Antibody replacements against archaeal translation initiation factor 1A

The target is translation initiation factor 1A from Archaea: MAYYKKRKNEPDEEHVRVILPNKNKGEVFGYIERKAGAYRMYVRCADGKVRMCRIPGAKRRRMWIRENDLVIIKPWELEEDTKGDIVHLYTKGQEANLRGRGFLKAFETEI

The starting antibody Fv, numbered sequentially along each chain: VH: DVQLQESGPSLVKPSQTLSLTCSVTGDSITSDWWSWIRKFPGNRLEYMGFVFYSGGVYYNPSLKSRISITRDTSKNQYYLDLNSVTTEDTATYYCANRKLNYWGQGTLVTVSA VL: DIVLTQSPATLSVTPGNSVSLSCRASQSLMELLHWYQQKSHESPRLLIKYASILESGIPSRFSGSGSGTDFTLSINSVETEDFGMYFCQQSISRPYTFGGGTKLEIK

The two are predicted to dock like this:
Amino acid sequence: MAYYKKRKNEPDEEHVRVILPNKNKGEVFGYIERKAGAYRMYVRCADGKVRMCRIPGAKRRRMWIRENDLVIIKPWELEEDTKGDIVHLYTKGQEANLRGRGFLKAFETEI
Amino acid sequence: DVQLQESGPSLVKPSQTLSLTCSVTGDSITSDWWSWIRKFPGNRLEYMGFVFYSGGVYYNPSLKSRISITRDTSKNQYYLDLNSVTTEDTATYYCANRKLNYWGQGTLVTVSA
Amino acid sequence: DIVLTQSPATLSVTPGNSVSLSCRASQSLMELLHWYQQKSHESPRLLIKYASILESGIPSRFSGSGSGTDFTLSINSVETEDFGMYFCQQSISRPYTFGGGTKLEIK
Repeated sequence: MAYYKKRKNEPDEEHVRVILPNKNKGEVFGYIERKAGAYRMYVRCADGKVRMCRIPGAKRRRMWIRENDLVIIKPWELEEDTKGDIVHLYTKGQEANLRGRGFLKAFETEI
Repeated sequence: DVQLQESGPSLVKPSQTLSLTCSVTGDSITSDWWSWIRKFPGNRLEYMGFVFYSGGVYYNPSLKSRISITRDTSKNQYYLDLNSVTTEDTATYYCANRKLNYWGQGTLVTVSA
Repeated sequence: DIVLTQSPATLSVTPGNSVSLSCRASQSLMELLHWYQQKSHESPRLLIKYASILESGIPSRFSGSGSGTDFTLSINSVETEDFGMYFCQQSISRPYTFGGGTKLEIK
């Protein structure tokens, strides 16, 4: 472990990064509207669409999703307006960080 | 425990602006989305628009050129302004939260010369 | 705009009998369809959310079913307090819209 990089003005949580949706992959923010099953839920997305989204099998043990949680959605290519995968779950602290930085304006304005 | 109460004039003349206040108690106005809905004679309901907890707004396109929804977080109130009213705007006006499980009592506004 | 068509427009029933009210949507709502009751001189009251979930405090004689475009509100053993207007409302697409209502009245 010969190399370590520290960024100026980072707090004790220097390595915690709040990831963003990858626009090149069509990813979008979403808020959980309602669970529809154990691993399926309706998600109200930042592009104004409601999607039936699933937790991919590889992530099912690690995602405890509740109503009003903020997530990243990857829409399905063939049903991109109505279906998607949940690829990331934010904590409430991460959500507050994103809101303070203006990334959640799509939920706060007319789309 | 959340309560909403509409207030404002019951009679407005055509071409004037209809202005209503919704007073919210039992919850902070910054913790939810707050809506205006109206019911016309003949039992037709129309969702007019809402204000987000952040202050952003959504307006029904049928009203977009005439409607304004605003709020005052210090008074825990939000407001409806509807410009250039006609007799077709005669309705009972309701305020409600995002889930529409808390409604005000409604206030009848008549638009008449 | 998504059109919600409720039928019948009026339903006359003797207390104690069961009824079903229909709401049909012009396009799929998935399960984002909600039911409201409005009695004379009262504000609307949420009964059923997301097609089938009973709102807290609503009697269990009310139930909802359906998804997509066809939805049903059922009242098992209608009571005299149940007479009034019933509306469906969709929340999948803006502008959110209501059905035209079904009047439930005593026979």

All structures and binding outcomes here are predictions, with no affinity measurements behind them.

Trial 1. Q: In the starting design, our current lead, VH V57 in CDR-H2 grazes target E108, T109 and E110. What does V57L do?
A: Predicted binding is essentially unchanged, so the lead stays. Leucine brushes target E108, E110 and I111, while VL R94 gains a salt bridge to E110. This marginal contact seems to tolerate a longer side chain.

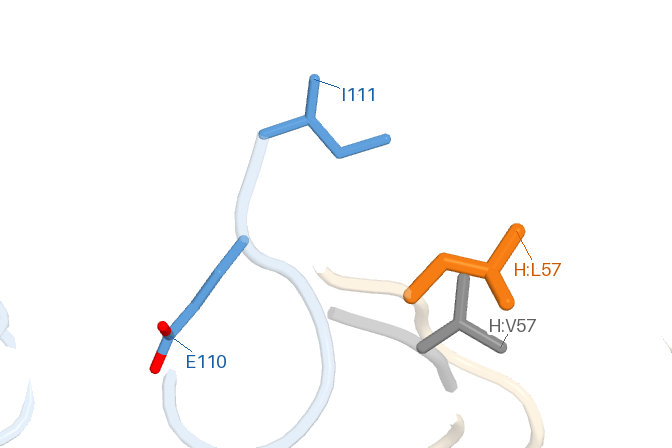
VH V57L beside target E110 and I111, with the old side chain gray, the new one orange and target residues blue. In every panel, a dashed line is a polar contact in that particular model; only those that persist from model to model count as bonds in the text.

Trial 2. Q: VL R94 in CDR-L3 lightly touches target T109 and I111. How does R94W fare?
A: Computed binding goes down, and the replacement is dropped. No reliable pose emerges. Lost charge or added bulk could be responsible, but arginine's faint contacts do not explain the result.

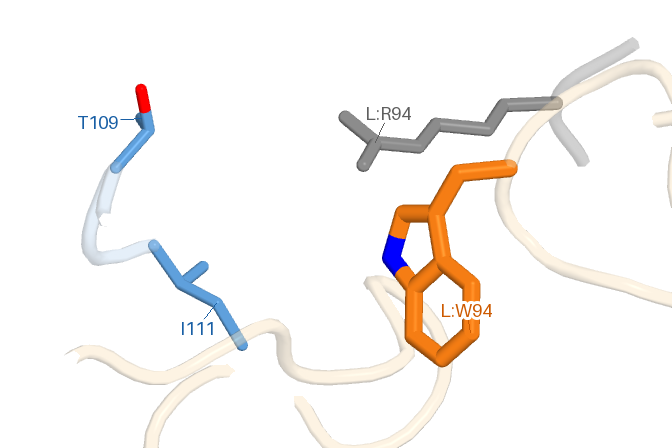
VL R94W with target T109 and I111.

Trial 3. Q: VH F52 in CDR-H2 rests against target F107 and E108, and VH K99 in CDR-H3 skims target E67. What follows from F52M+K99Y?
A: Predicted binding is reduced, and neither is kept. The pose is uncertain. Losing an aromatic contact or a positive charge near E67 might matter, but the effects cannot be separated.

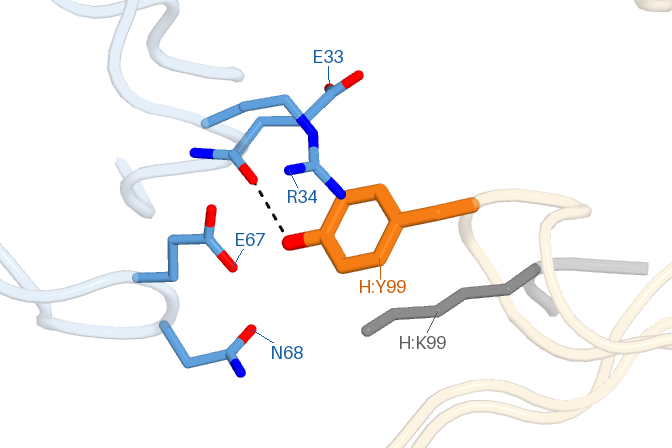
VH K99Y with target E33, R34, E67 and N68.

Trial 4. Q: Along with VH F52's contacts to target F107 and E108, VH S54 hydrogen-bonds to E108. What about F52L+S54K?
A: Computed binding holds about level, leaving the lead in place. Leucine retains the E108 packing, and lysine only grazes target R99. New packing of VL M30 on target V50 and VL R94 on target I111 may offset the losses.

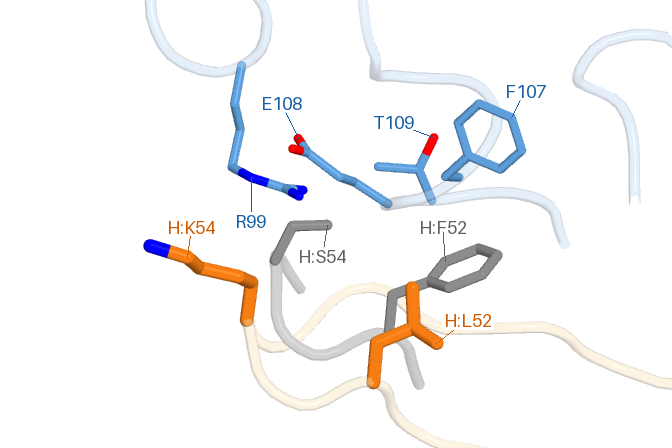
VH F52L+S54K with target R99, F107, E108 and T109.

Trial 5. Q: In CDR-L2, VL Y50 hydrogen-bonds to target E33 and lies against E33 and R34, while VL I53 also packs against R34. What does Y50H+I53M bring?
A: Predicted binding is sharply reduced, and the pair is discarded. There is no trustworthy pose to inspect. The shorter histidine may fail to reproduce tyrosine's contacts, though methionine could also contribute.

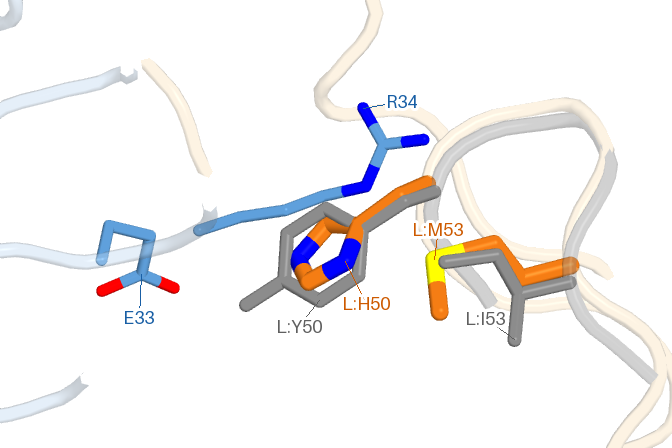
VL Y50H+I53M with target E33 and R34.

Trial 6. Q: VH Y53 in CDR-H2 both packs against and hydrogen-bonds to target R99, a helix residue. What happens with Y53S?
A: Computed binding goes up greatly, making this the current lead. Serine has no stable target contact, but the pose shifts: VH D32 hydrogen-bonds to target N68, and VH W33 settles against target Y31 and N68. Contacts from VH F52 to target E108, VH Y58 to target E110 and VL Y50's hydrogen bond to target E33 are lost. The bulky tyrosine probably obstructed a better overall fit.

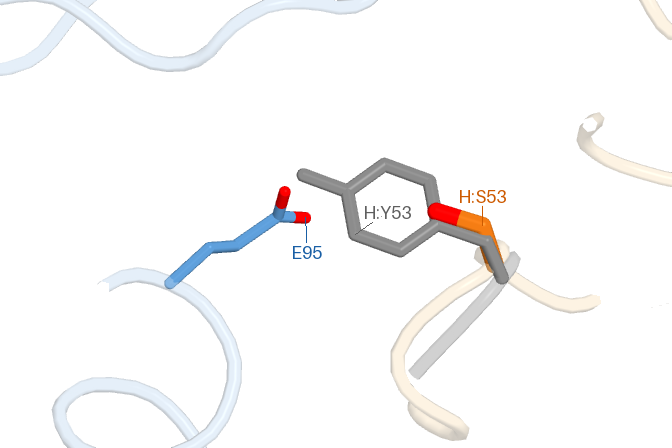
VH Y53S with target E95, the old binder superimposed on the new pose.

Trial 7. Q: VL S91 in CDR-L3 hydrogen-bonds through its backbone to target R44. What is the effect of S91Y?
A: Predicted binding is reduced, so serine stays. Tyrosine preserves the backbone bond and adds packing against target E33. The contacts show no clear cause, though a large ring may fit poorly beside this charged residue.

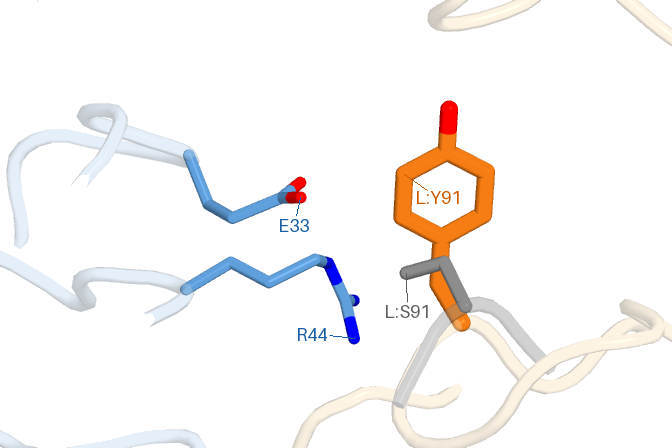
VL S91Y with target E33 and R44.

Trial 8. Q: VH F52 now sits against target Y31, R99 and F107. How does F52Y compare?
A: Predicted binding is about the same, and phenylalanine remains. Tyrosine keeps that packing and hydrogen-bonds to the F107 backbone. VL E31 gains a salt bridge to target R34, while VL L32 loses its packing on target V50. Either ring appears to suit the site.

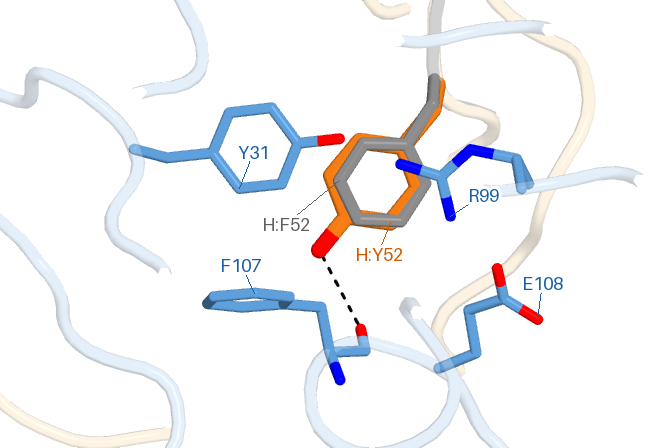
VH F52Y with target Y31, R99, F107 and E108.

Trial 9. Q: VH S54 now hydrogen-bonds to target E95 and R99 and packs against E95. What does S54T do?
A: Computed binding goes up, and the replacement joins the current lead. Threonine keeps those contacts and also meets target A96, while the VH T30 backbone bonds to target K92. The added methyl likely fills space against the helix without sacrificing the hydroxyl.

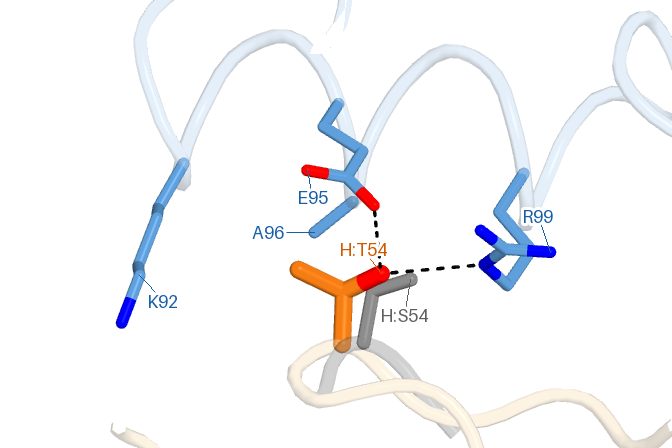
VH S54T with target K92, E95, A96 and R99.

Trial 10. Q: VH S31 in CDR-H1 makes only glancing contact with target K92. What comes of S31R?
A: Computed binding hardly moves, and the lead stands. Arginine finds no lasting partner, and VH T30's backbone bond to K92 disappears, suggesting that this bond is dispensable.

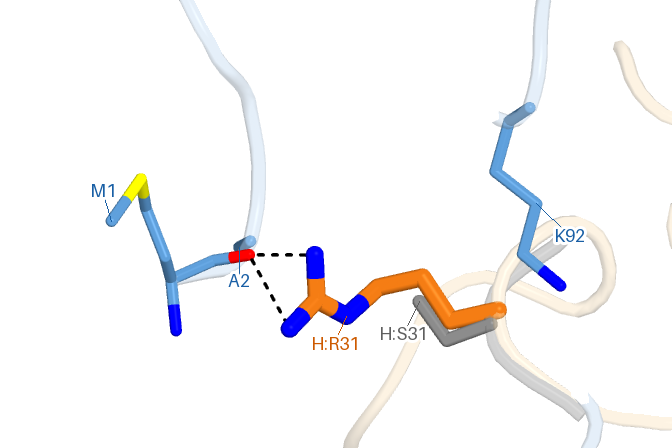
VH S31R with target M1, A2 and K92.

Trial 11. Q: VH T30 in CDR-H1 bonds to target K92 through its backbone. How does T30S fare?
A: Predicted binding is effectively unchanged, so threonine is retained. Serine makes the same backbone bond, which presumably has no need of the methyl group.

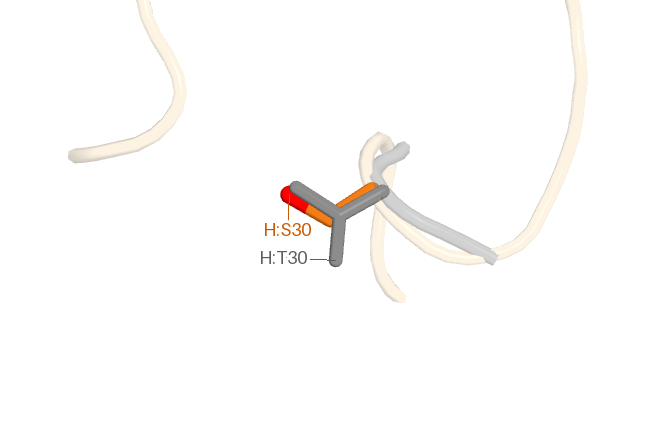
VH T30S, with no target residue near enough to draw.

Trial 12. Q: VL I92 in CDR-L3 packs against target V50 and makes a backbone hydrogen bond to target R44. What follows from I92E?
A: Computed binding goes down steeply, and the replacement is rejected. The pose shifts, leaving glutamate only grazing V50, without the R44 bond. VH T30, VH V57 and VL L32 lose contacts with target K92, I111 and Y42, respectively. A carboxylate probably suits this hydrophobic spot poorly.

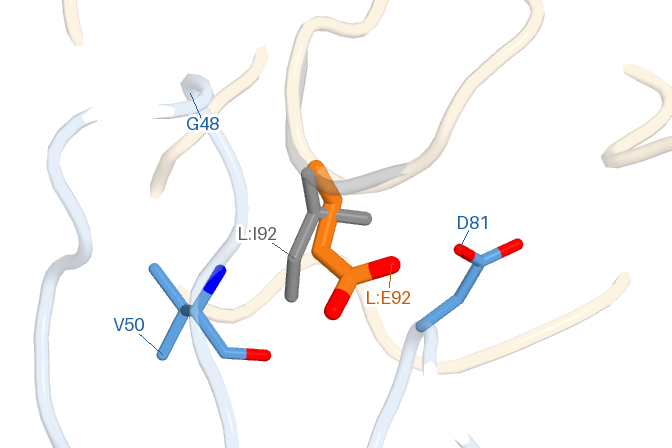
VL I92E with target G48, V50 and D81, the old binder superimposed on the new pose.

Trial 13. Q: VL I53 now just brushes target R34. What about I53Q?
A: Predicted binding stays about level, and the lead is kept. Glutamine hydrogen-bonds to R34, but the bond may gain little over bonding to water.

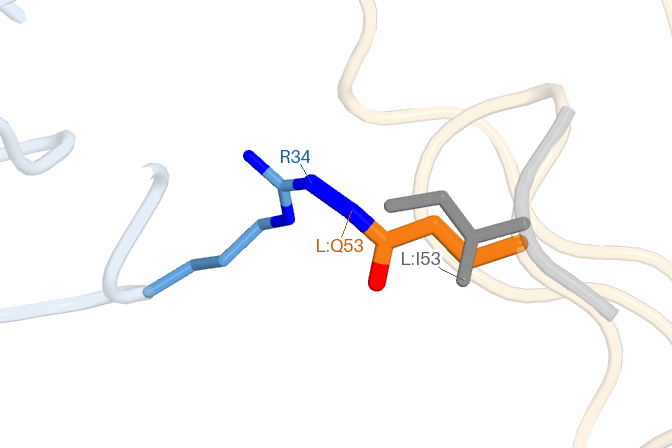
VL I53Q with target R34.

Trial 14. Q: VH V57 pairs backbone to backbone with target T109 and packs on target I111, while the VL S91 backbone bonds to target R44. What does VH V57I+VL S91N do?
A: Computed binding shows no real change, and neither is adopted. Both backbone bonds survive. Asparagine and VL Y50 gain hydrogen bonds to target E33, and VL M30 packs on target V50. Losses include the I111 packing, VH G55's bond to target R99 and VL L32's packing on target Y42, so the changes may cancel.

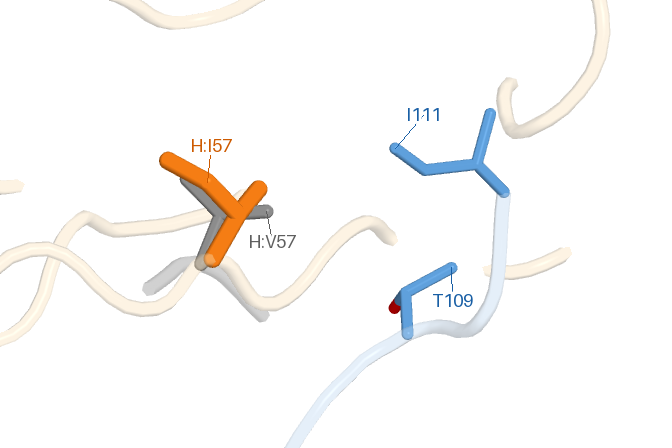
VH V57I with target T109 and I111.

Trial 15. Q: VL S93 in CDR-L3 lies at the edge of contact with target R44. What happens with S93G?
A: Predicted binding is much as before, so the lead carries on. Glycine grazes R44 too, suggesting that the serine side chain contributes little.

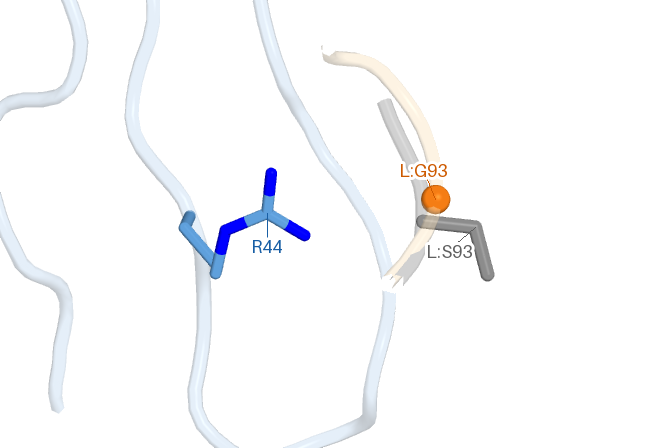
VL S93G with target R44.

Trial 16. Q: VL L32 in CDR-L1 packs against target Y42, and VL S93 skims target R44. How does L32F+S93T fare?
A: Predicted binding is improved, and both enter the current lead. Phenylalanine spans target E33, Y42 and V50, threonine still only skims R44, and VH V57 loses its packing on target I111. Broader coverage of the target's strands by the ring is a plausible cause, but neither replacement is tested alone.

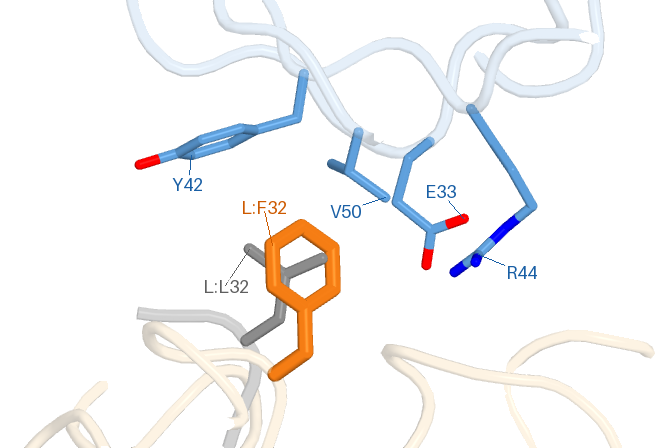
VL L32F with target E33, Y42, R44 and V50.

The best design overall carries VH Y53S+S54T and VL L32F+S93T, and its predicted binding is greatly improved over the start: VH: DVQLQESGPSLVKPSQTLSLTCSVTGDSITSDWWSWIRKFPGNRLEYMGFVFSTGGVYYNPSLKSRISITRDTSKNQYYLDLNSVTTEDTATYYCANRKLNYWGQGTLVTVSA VL: DIVLTQSPATLSVTPGNSVSLSCRASQSLMEFLHWYQQKSHESPRLLIKYASILESGIPSRFSGSGSGTDFTLSINSVETEDFGMYFCQQSITRPYTFGGGTKLEIK

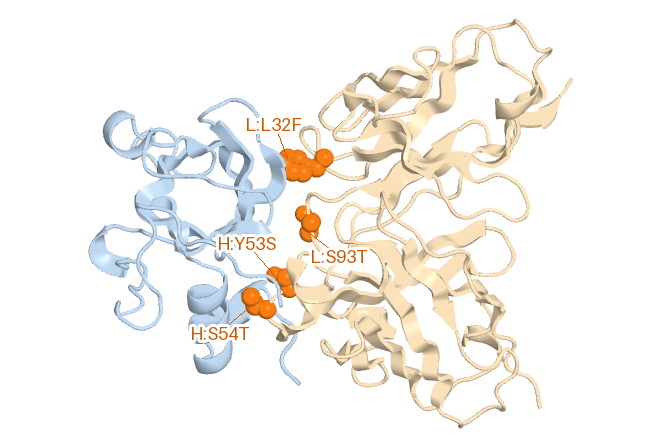
The final complex, with the target pale blue, the binder pale orange and side chains that differ from the start as orange spheres.

The predictions favor a binder that covers both the target's strands and the helix running through K92 to R99. Against that helix, they prefer a small side chain at VH 53 and threonine at VH 54, whose hydroxyl can bond to target E95 and R99. Aromatic residues at VH 33 and 52 cover target Y31, N68, R99 and F107.

On the strands, the favored design has hydrophobic VL M30, F32 and I92 over target Y42 and V50, with VL Y50 against target E33 and R34. It also pairs opposite charges: VH R98 with target E33, VH K99 with target E67, and VL E31 with target R34. Backbone bonds from VL 91 and 92 to target R44, and from VH 57 and 59 to target T109, complete the fit.

The predictions argue against tyrosine at VH 53 or VL 91, glutamate at VL 92 and, in the starting pose, tryptophan at VL 94 and the pairs VH F52M+K99Y and VL Y50H+I53M. An extra hydrogen bond alone, as at VH 52 or VL 53, brings no clear computed gain.